Engineer: A tyrosine juts from a helix at this site on a YraN family protein from Acinetobacter. The target sequence is: MMWDTKKIGLWGEATALSYLEQNGFKRLQTRYCSRYGEIDLIVEGNGTILFVEVKVRRSLRYGNASESITITKQRKIIKTAYVFLQEYPVYESYDLRFDAICIQIKQQVAKPILQDFSLLNYDLEWIQDAFNLDEV

The starting design is a 74-residue minibinder: DIFYFLRSLNADELIDLFIFLFEIYQRYRRAERRRRRNGGNEEDADDAEEGIRAIRRLFRYLFRAFREIVRAQQ

A model of the two together, with the target as the first chain:
Amino acid sequence: MMWDTKKIGLWGEATALSYLEQNGFKRLQTRYCSRYGEIDLIVEGNGTILFVEVKVRRSLRYGNASESITITKQRKIIKTAYVFLQEYPVYESYDLRFDAICIQIKQQVAKPILQDFSLLNYDLEWIQDAFNLDEV
Amino acid sequence: DIFYFLRSLNADELIDLFIFLFEIYQRYRRAERRRRRNGGNEEDADDAEEGIRAIRRLFRYLFRAFREIVRAQQ
Repeated sequence: MMWDTKKIGLWGEATALSYLEQNGFKRLQTRYCSRYGEIDLIVEGNGTILFVEVKVRRSLRYGNASESITITKQRKIIKTAYVFLQEYPVYESYDLRFDAICIQIKQQVAKPILQDFSLLNYDLEWIQDAFNLDEV
Repeated sequence: DIFYFLRSLNADELIDLFIFLFEIYQRYRRAERRRRRNGGNEEDADDAEEGIRAIRRLFRYLFRAFREIVRAQQ
């Protein structure tokens, strides 16, 4: 089993948020929930709201089918985004985009004694406009 | 009257309509980005912008209709 799954998830979200903030986006919400689902990060910049899914991959080859977010998950996230937008009318005029941030941890199988996530080697990929509900 | 029609929908129907319109919105946004990347200043670019504005107006109507449902439940 990998490290504490909860701690790695929190690290991934914090890492993704820091990256987005370095790119000029401001945090609006983290782990925004509705009865339809949950959105990991909601940020805004330059008149655009980004709804961001964060995925952390631990180099378990057989556990990684695709980086694509399933259609079912995409629909849940879009429903939750709709709930957010009606709750916060100030954002009615904003452009909308659904992104993903994939974090690939490069250190695998070893259990660090100190669990210092700041020492992890990782690659971060920001996939802008990541939802493809209609590929045809 | 488009807003009258939207007020006749329930919450799940409004959400489904939002998802449908969002797919169209994405297509316009992607097409607009492609045309700008190609350096086109065509009248087609103006049509895409008009389409995006129209869909964003529909989003605003959808948000307002949904808020009415939430308020009525309070």

Analyst: That is target Y82, and the binder meets it and the surrounding surface with helices 2 and 3. Every structure and binding effect here comes from a prediction model, not a laboratory test. Each mutant is built on and compared with the parent, the best design so far.

Engineer: Binder F22, on helix 2, rests against target I78 and F98. How would F22Q change engagement with the target?

Analyst: It weakens predicted engagement greatly, so the parent stays. The mutant has no reliable bound structure. A polar amide probably suits this hydrophobic patch poorly when nothing else replaces the ring's packing.

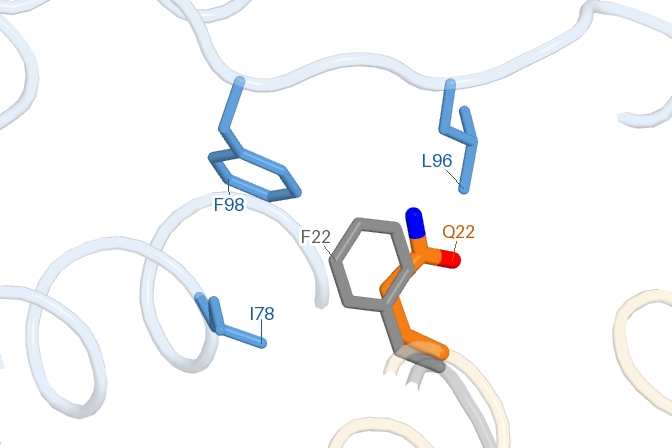
F22Q laid onto the parent's pose near target I78, L96 and F98, with the old side chain gray, the new one orange and target residues blue. Each close-up shows one of several predicted models, with close polar atoms joined by dashes; only those that persist from model to model count as bonds in the text.

Engineer: Binder F66, on helix 3, lies against target Y82 and Q86. Characterise the effect of F66Q.

Analyst: Favourable: modelled binding improves, and this becomes the parent. Q66 keeps both contacts and adds a hydrogen bond to Y82, which may outweigh binder R67 losing touch with target Q86 and P89.

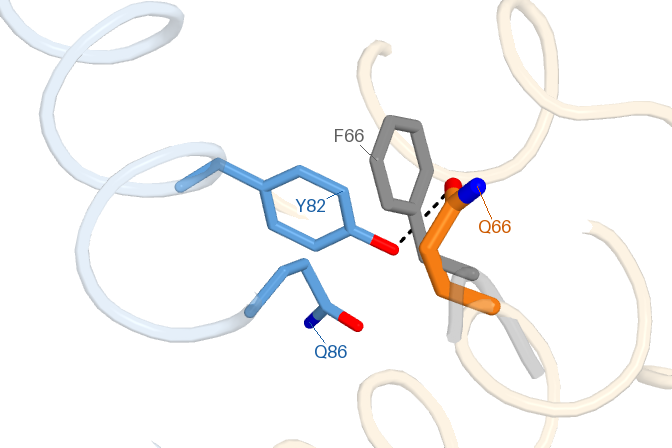
F66Q with target Y82 and Q86.

Engineer: Binder F18, on helix 2, contacts target I78, Y82 and L96. Does F18W weaken or strengthen binding?

Analyst: Neither; predicted binding is about steady, and F18 stays. Tryptophan keeps those partners, reaches target L85 and hydrogen-bonds to the I78 backbone, while binder I19 loses I78. A larger aromatic seems to fit without net benefit.

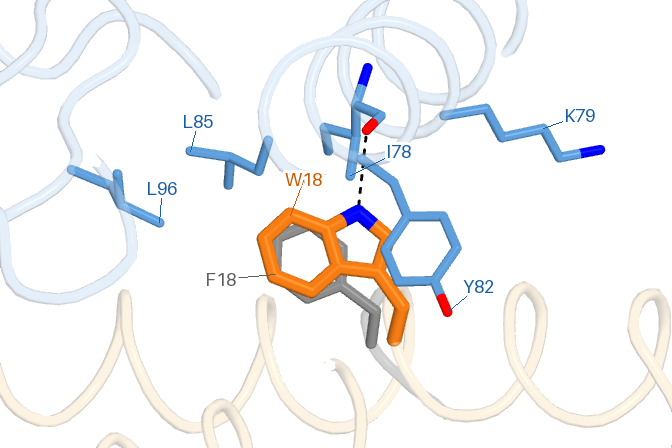
F18W among target I78, Y82, L85 and L96.

Engineer: Alongside that same F18, take binder R56 on helix 3, which hydrogen-bonds to the target's S93 backbone and forms a salt bridge with its D95. Say whether F18S with R56G hurts or helps.

Analyst: The pair hurts badly in the prediction and is dropped. No dependable pose emerges. Losing the ring, losing the salt bridge or loosening a helix with glycine could each contribute.

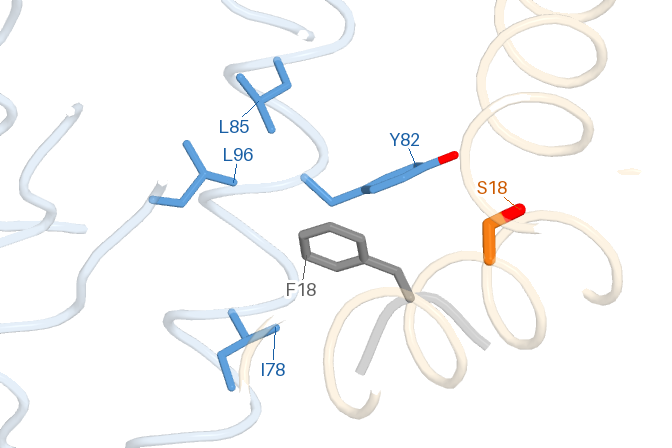
F18S with target I78, Y82, L85 and L96.

Engineer: Binder F22 still covers target I78 and F98, and R56 still holds target S93 and D95. Can you tell me whether F22E with R56Q improves or worsens binding?

Analyst: It worsens computed binding greatly, so the parent stands. The pose shifts: E22 lies against I78 and F98, Q56 finds no lasting partner, and binder Y25 loses target L96. A charge on a hydrophobic patch and a missing salt bridge are both plausible costs, but they cannot be separated here.

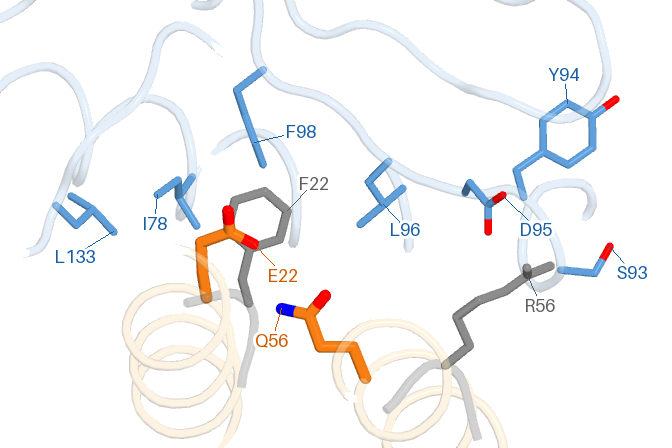
F22E and R56Q with target I78, S93, D95 and F98.

Engineer: Binder E23, on helix 2, touches target L133. Is it true that E23Q would leave binding unaffected?

Analyst: Yes, essentially unaffected in the model, and the edit is not kept. Q23 retains L133 and hydrogen-bonds to target D134. That bond may gain little over bonding to water.

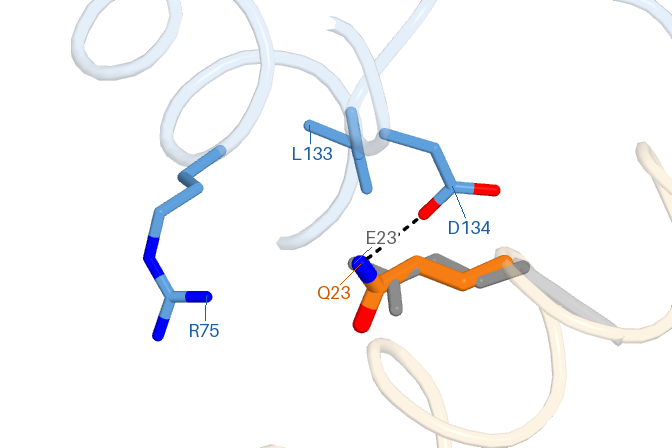
E23Q near target R75, L133 and D134.

Engineer: With binder E23 still against target L133, how would E23Y change engagement?

Analyst: It strengthens predicted engagement, giving a new parent. Y23 hydrogen-bonds to target Q74 and lies against I78, F131 and L133, while binder I19 picks up target R75. Since glutamine also removes the charge, the gain likely comes from the ring spanning the target's helix and loop.

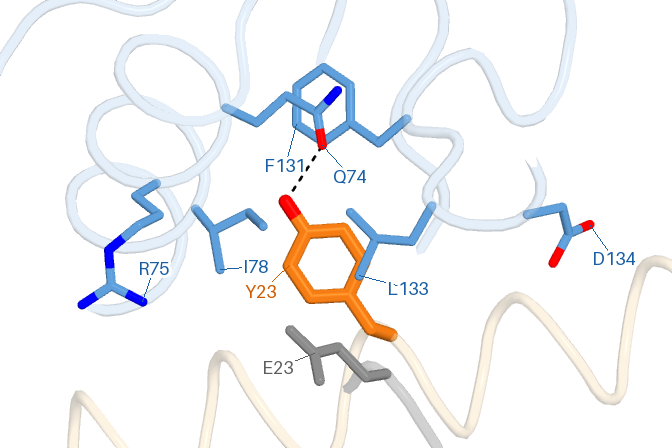
E23Y with target Q74, I78, F131 and L133.

Engineer: Binder F63, on helix 3, sits against target Y82, L85 and E92. Characterise the effect of F63E.

Analyst: Strongly unfavourable: modelled binding suffers, and F63 stays. E63 touches target Q86 and sits near the negative E92, and binder Q66 loses its hydrogen bond to target Y82. Lost aromatic packing and charge repulsion probably add up.

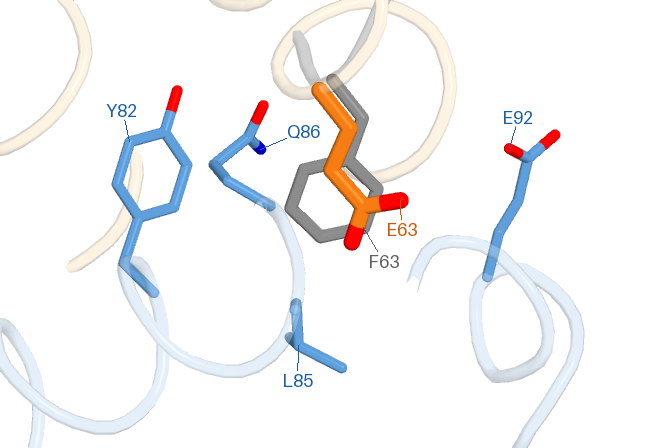
F63E with target Y82, L85, Q86 and E92.

Engineer: On helix 2, binder F22 contacts target I78 and F98, while Q26 touches target F131 and hydrogen-bonds to the D129 and F131 backbone. Does F22S with Q26L weaken or strengthen binding?

Analyst: It strengthens predicted binding, and both edits carry forward. S22 touches I78, and L26 covers target F98 and L133. Binder R27 trades target D134 for L133, and binder R30 gains a salt bridge to D129. Leucine may take over the ring's hydrophobic job, though neither edit is tested alone.

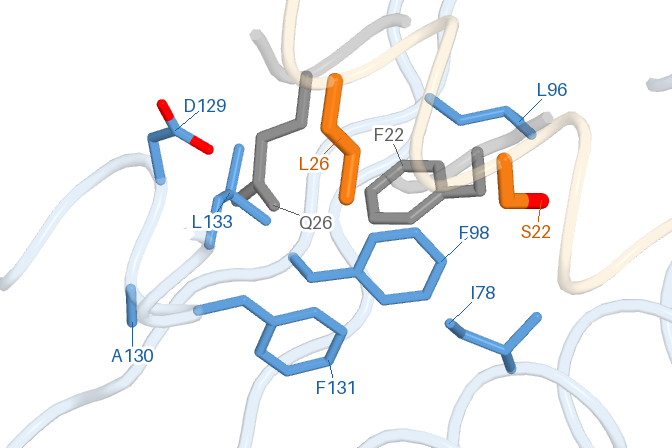
Q26L and F22S with target I78, F98, D129, F131 and L133.

Engineer: Binder S22 now touches just target I78. Say whether S22V hurts or helps.

Analyst: Neither, by the prediction, so S22 remains. Valine reaches target F98 as well as I78, which perhaps adds little with binder L26 already there.

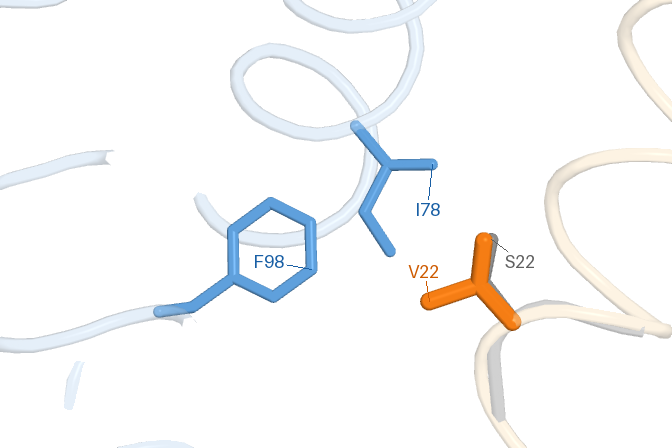
S22V beside target I78 and F98.

Engineer: In this parent, binder F18 leans on target I78 and Y82. Can you tell me whether F18H improves or worsens binding?

Analyst: It worsens expected binding sharply and is discarded. H18 keeps only I78, and binder L62 also loses target Y82. Histidine is aromatic, but seemingly too small and polar for this spot.

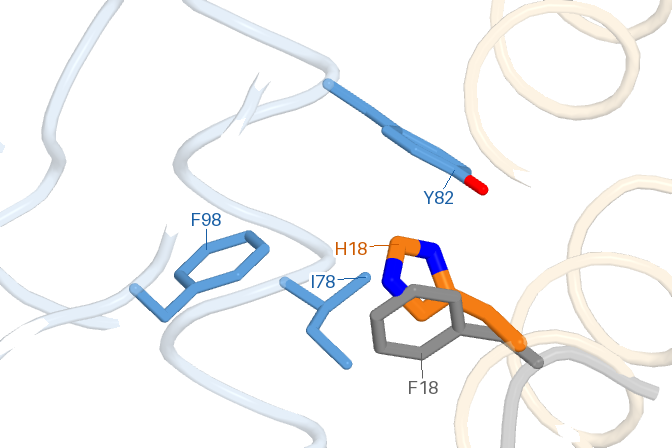
F18H, with the old binder laid onto the new pose, near target I78, Y82 and F98.

Engineer: Binder R29, on helix 2, lies along target D95 and forms a salt bridge with it. Is it true that R29F would leave binding unaffected?

Analyst: No, predicted binding drops steeply, so R29 stays. The model cannot place this mutant reliably, leaving no contacts to read. Presumably a nonpolar ring is a poor partner for the aspartate.

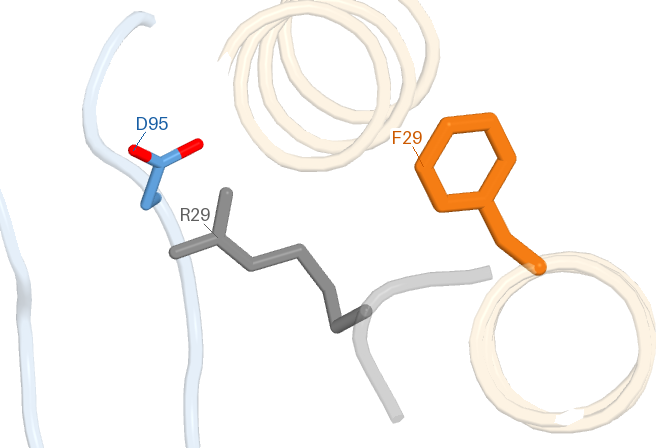
R29F laid onto the parent's pose beside target D95.

Engineer: Binder L26 covers target F98 and L133. How would L26Y change engagement?

Analyst: It weakens modelled engagement, and leucine stays. Y26 lies along target D129, A130, F131 and L133, making the backbone hydrogen bonds that glutamine makes here, but it leaves F98. Binder R29 and R30 lose their salt bridges to target D95 and D129. The new bonds apparently do not repay those losses.

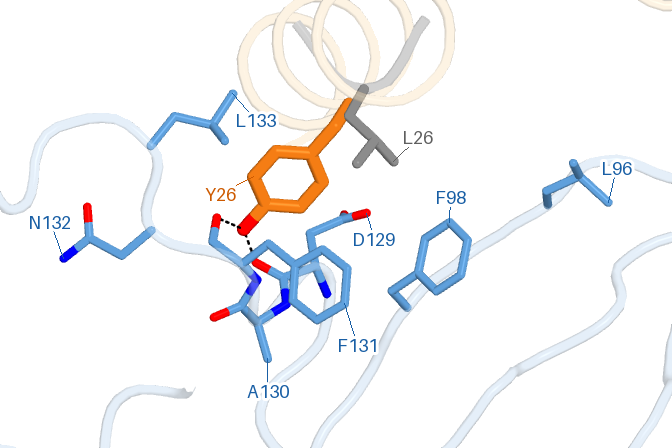
L26Y with target F98, D129, A130, F131 and L133.

Engineer: Binder I15, on helix 2, nestles among target Y36, K79 and Y82. Characterise the effect of I15M.

Analyst: Neutral: computed binding is about the same, and I15 is retained. Methionine meets the same residues, suggesting that either hydrophobic side chain serves.

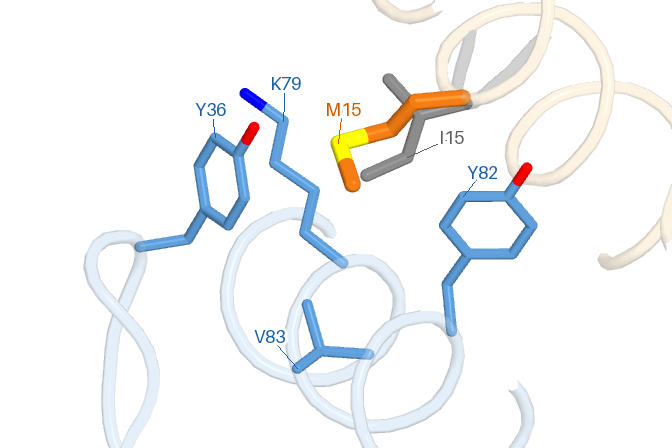
I15M among target Y36, K79, Y82 and V83.

Engineer: On helix 2, binder L14 only grazes target Y82. Binder R30 forms a salt bridge with target D129, hydrogen-bonds to the D129 and F131 backbone and touches L133. Does L14I with R30T weaken or strengthen binding?

Analyst: It weakens predicted binding, so neither edit is kept. I14 settles against Y82, but T30 hardly reaches L133. Binder R29 switches from target D95 to D129, close to the target's positive R97, and binder Q66 loses its packing against Y82. Losing arginine's hold on the loop is the likelier cause, although L14I cannot be cleared.

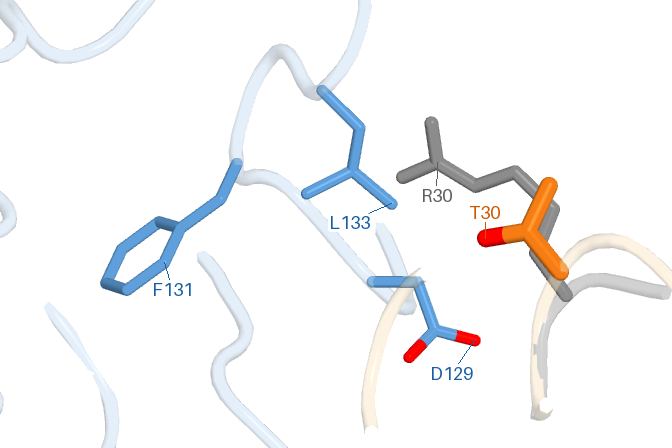
R30T with target D129, F131 and L133.

Engineer: Binder F18 still sits against target I78 and Y82. Say whether F18Q hurts or helps.

Analyst: It hurts modelled binding severely, and the parent stands. Q18 touches Y82 and hydrogen-bonds to target Q86, but leaves I78. Binder L62 loses its contact with Y82, and binder Q66 and R56 lose hydrogen bonds to target Y82 and S93. Given the tryptophan, serine and histidine mutants too, this position appears to need a large hydrophobic ring.

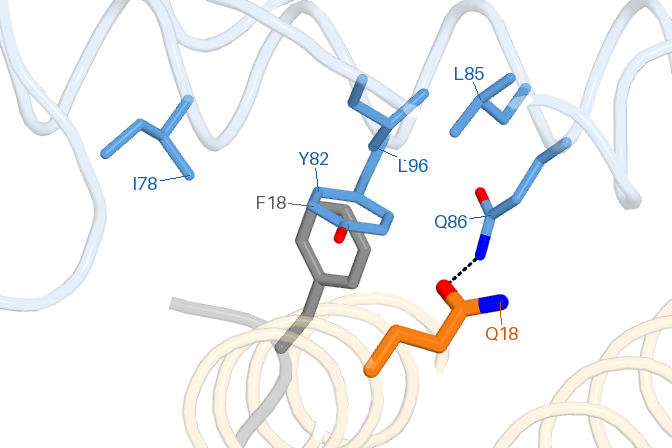
F18Q with target I78, Y82 and Q86.

Engineer: Which design is best overall?

Analyst: The one carrying F66Q, E23Y, F22S and Q26L. It is predicted to bind far better than the start, with a confidently modelled interface. Its sequence is: DIFYFLRSLNADELIDLFIFLSYIYLRYRRAERRRRRNGGNEEDADDAEEGIRAIRRLFRYLFRAQREIVRAQQ

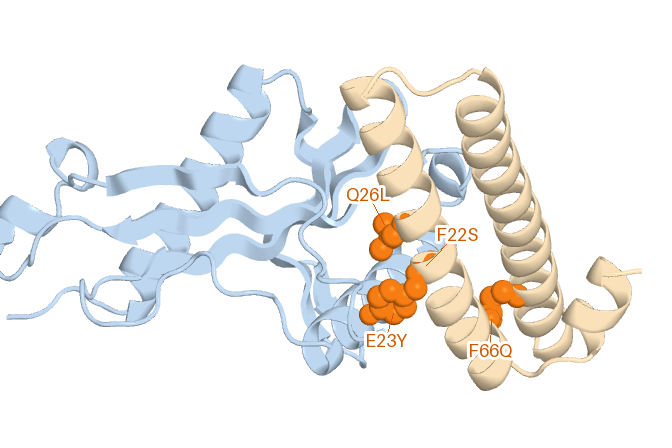
The whole final complex, with the target pale blue, the binder pale orange and side chains that differ from the start as orange spheres.

Engineer: What does this target want from a binder?

Analyst: The predictions favour a hydrophobic centre over target I78, Y82, L85 and F98. On the binder, that means phenylalanine or tryptophan at 18, phenylalanine at 63, and isoleucine or methionine at 15. With leucine at 26 covering F98, position 22 can be as small as serine or valine.

Around that centre, they favour side chains that both pack and hydrogen-bond to the target's helix: binder Y23 at target Q74, and binder Q66 at target Y82. Arginines meet the acidic edge, with binder R29 and R56 at target D95, and binder R30 and R33 at target D129. The evidence is clearest for R29, since R30 and R56 change only in pairs and R33 is never edited.

They disfavour small or polar residues at 18, glutamine or glutamate at 22 without other cover for target F98, tyrosine at 26, an acid at 63 beside target E92, and giving up the arginines that face the aspartates.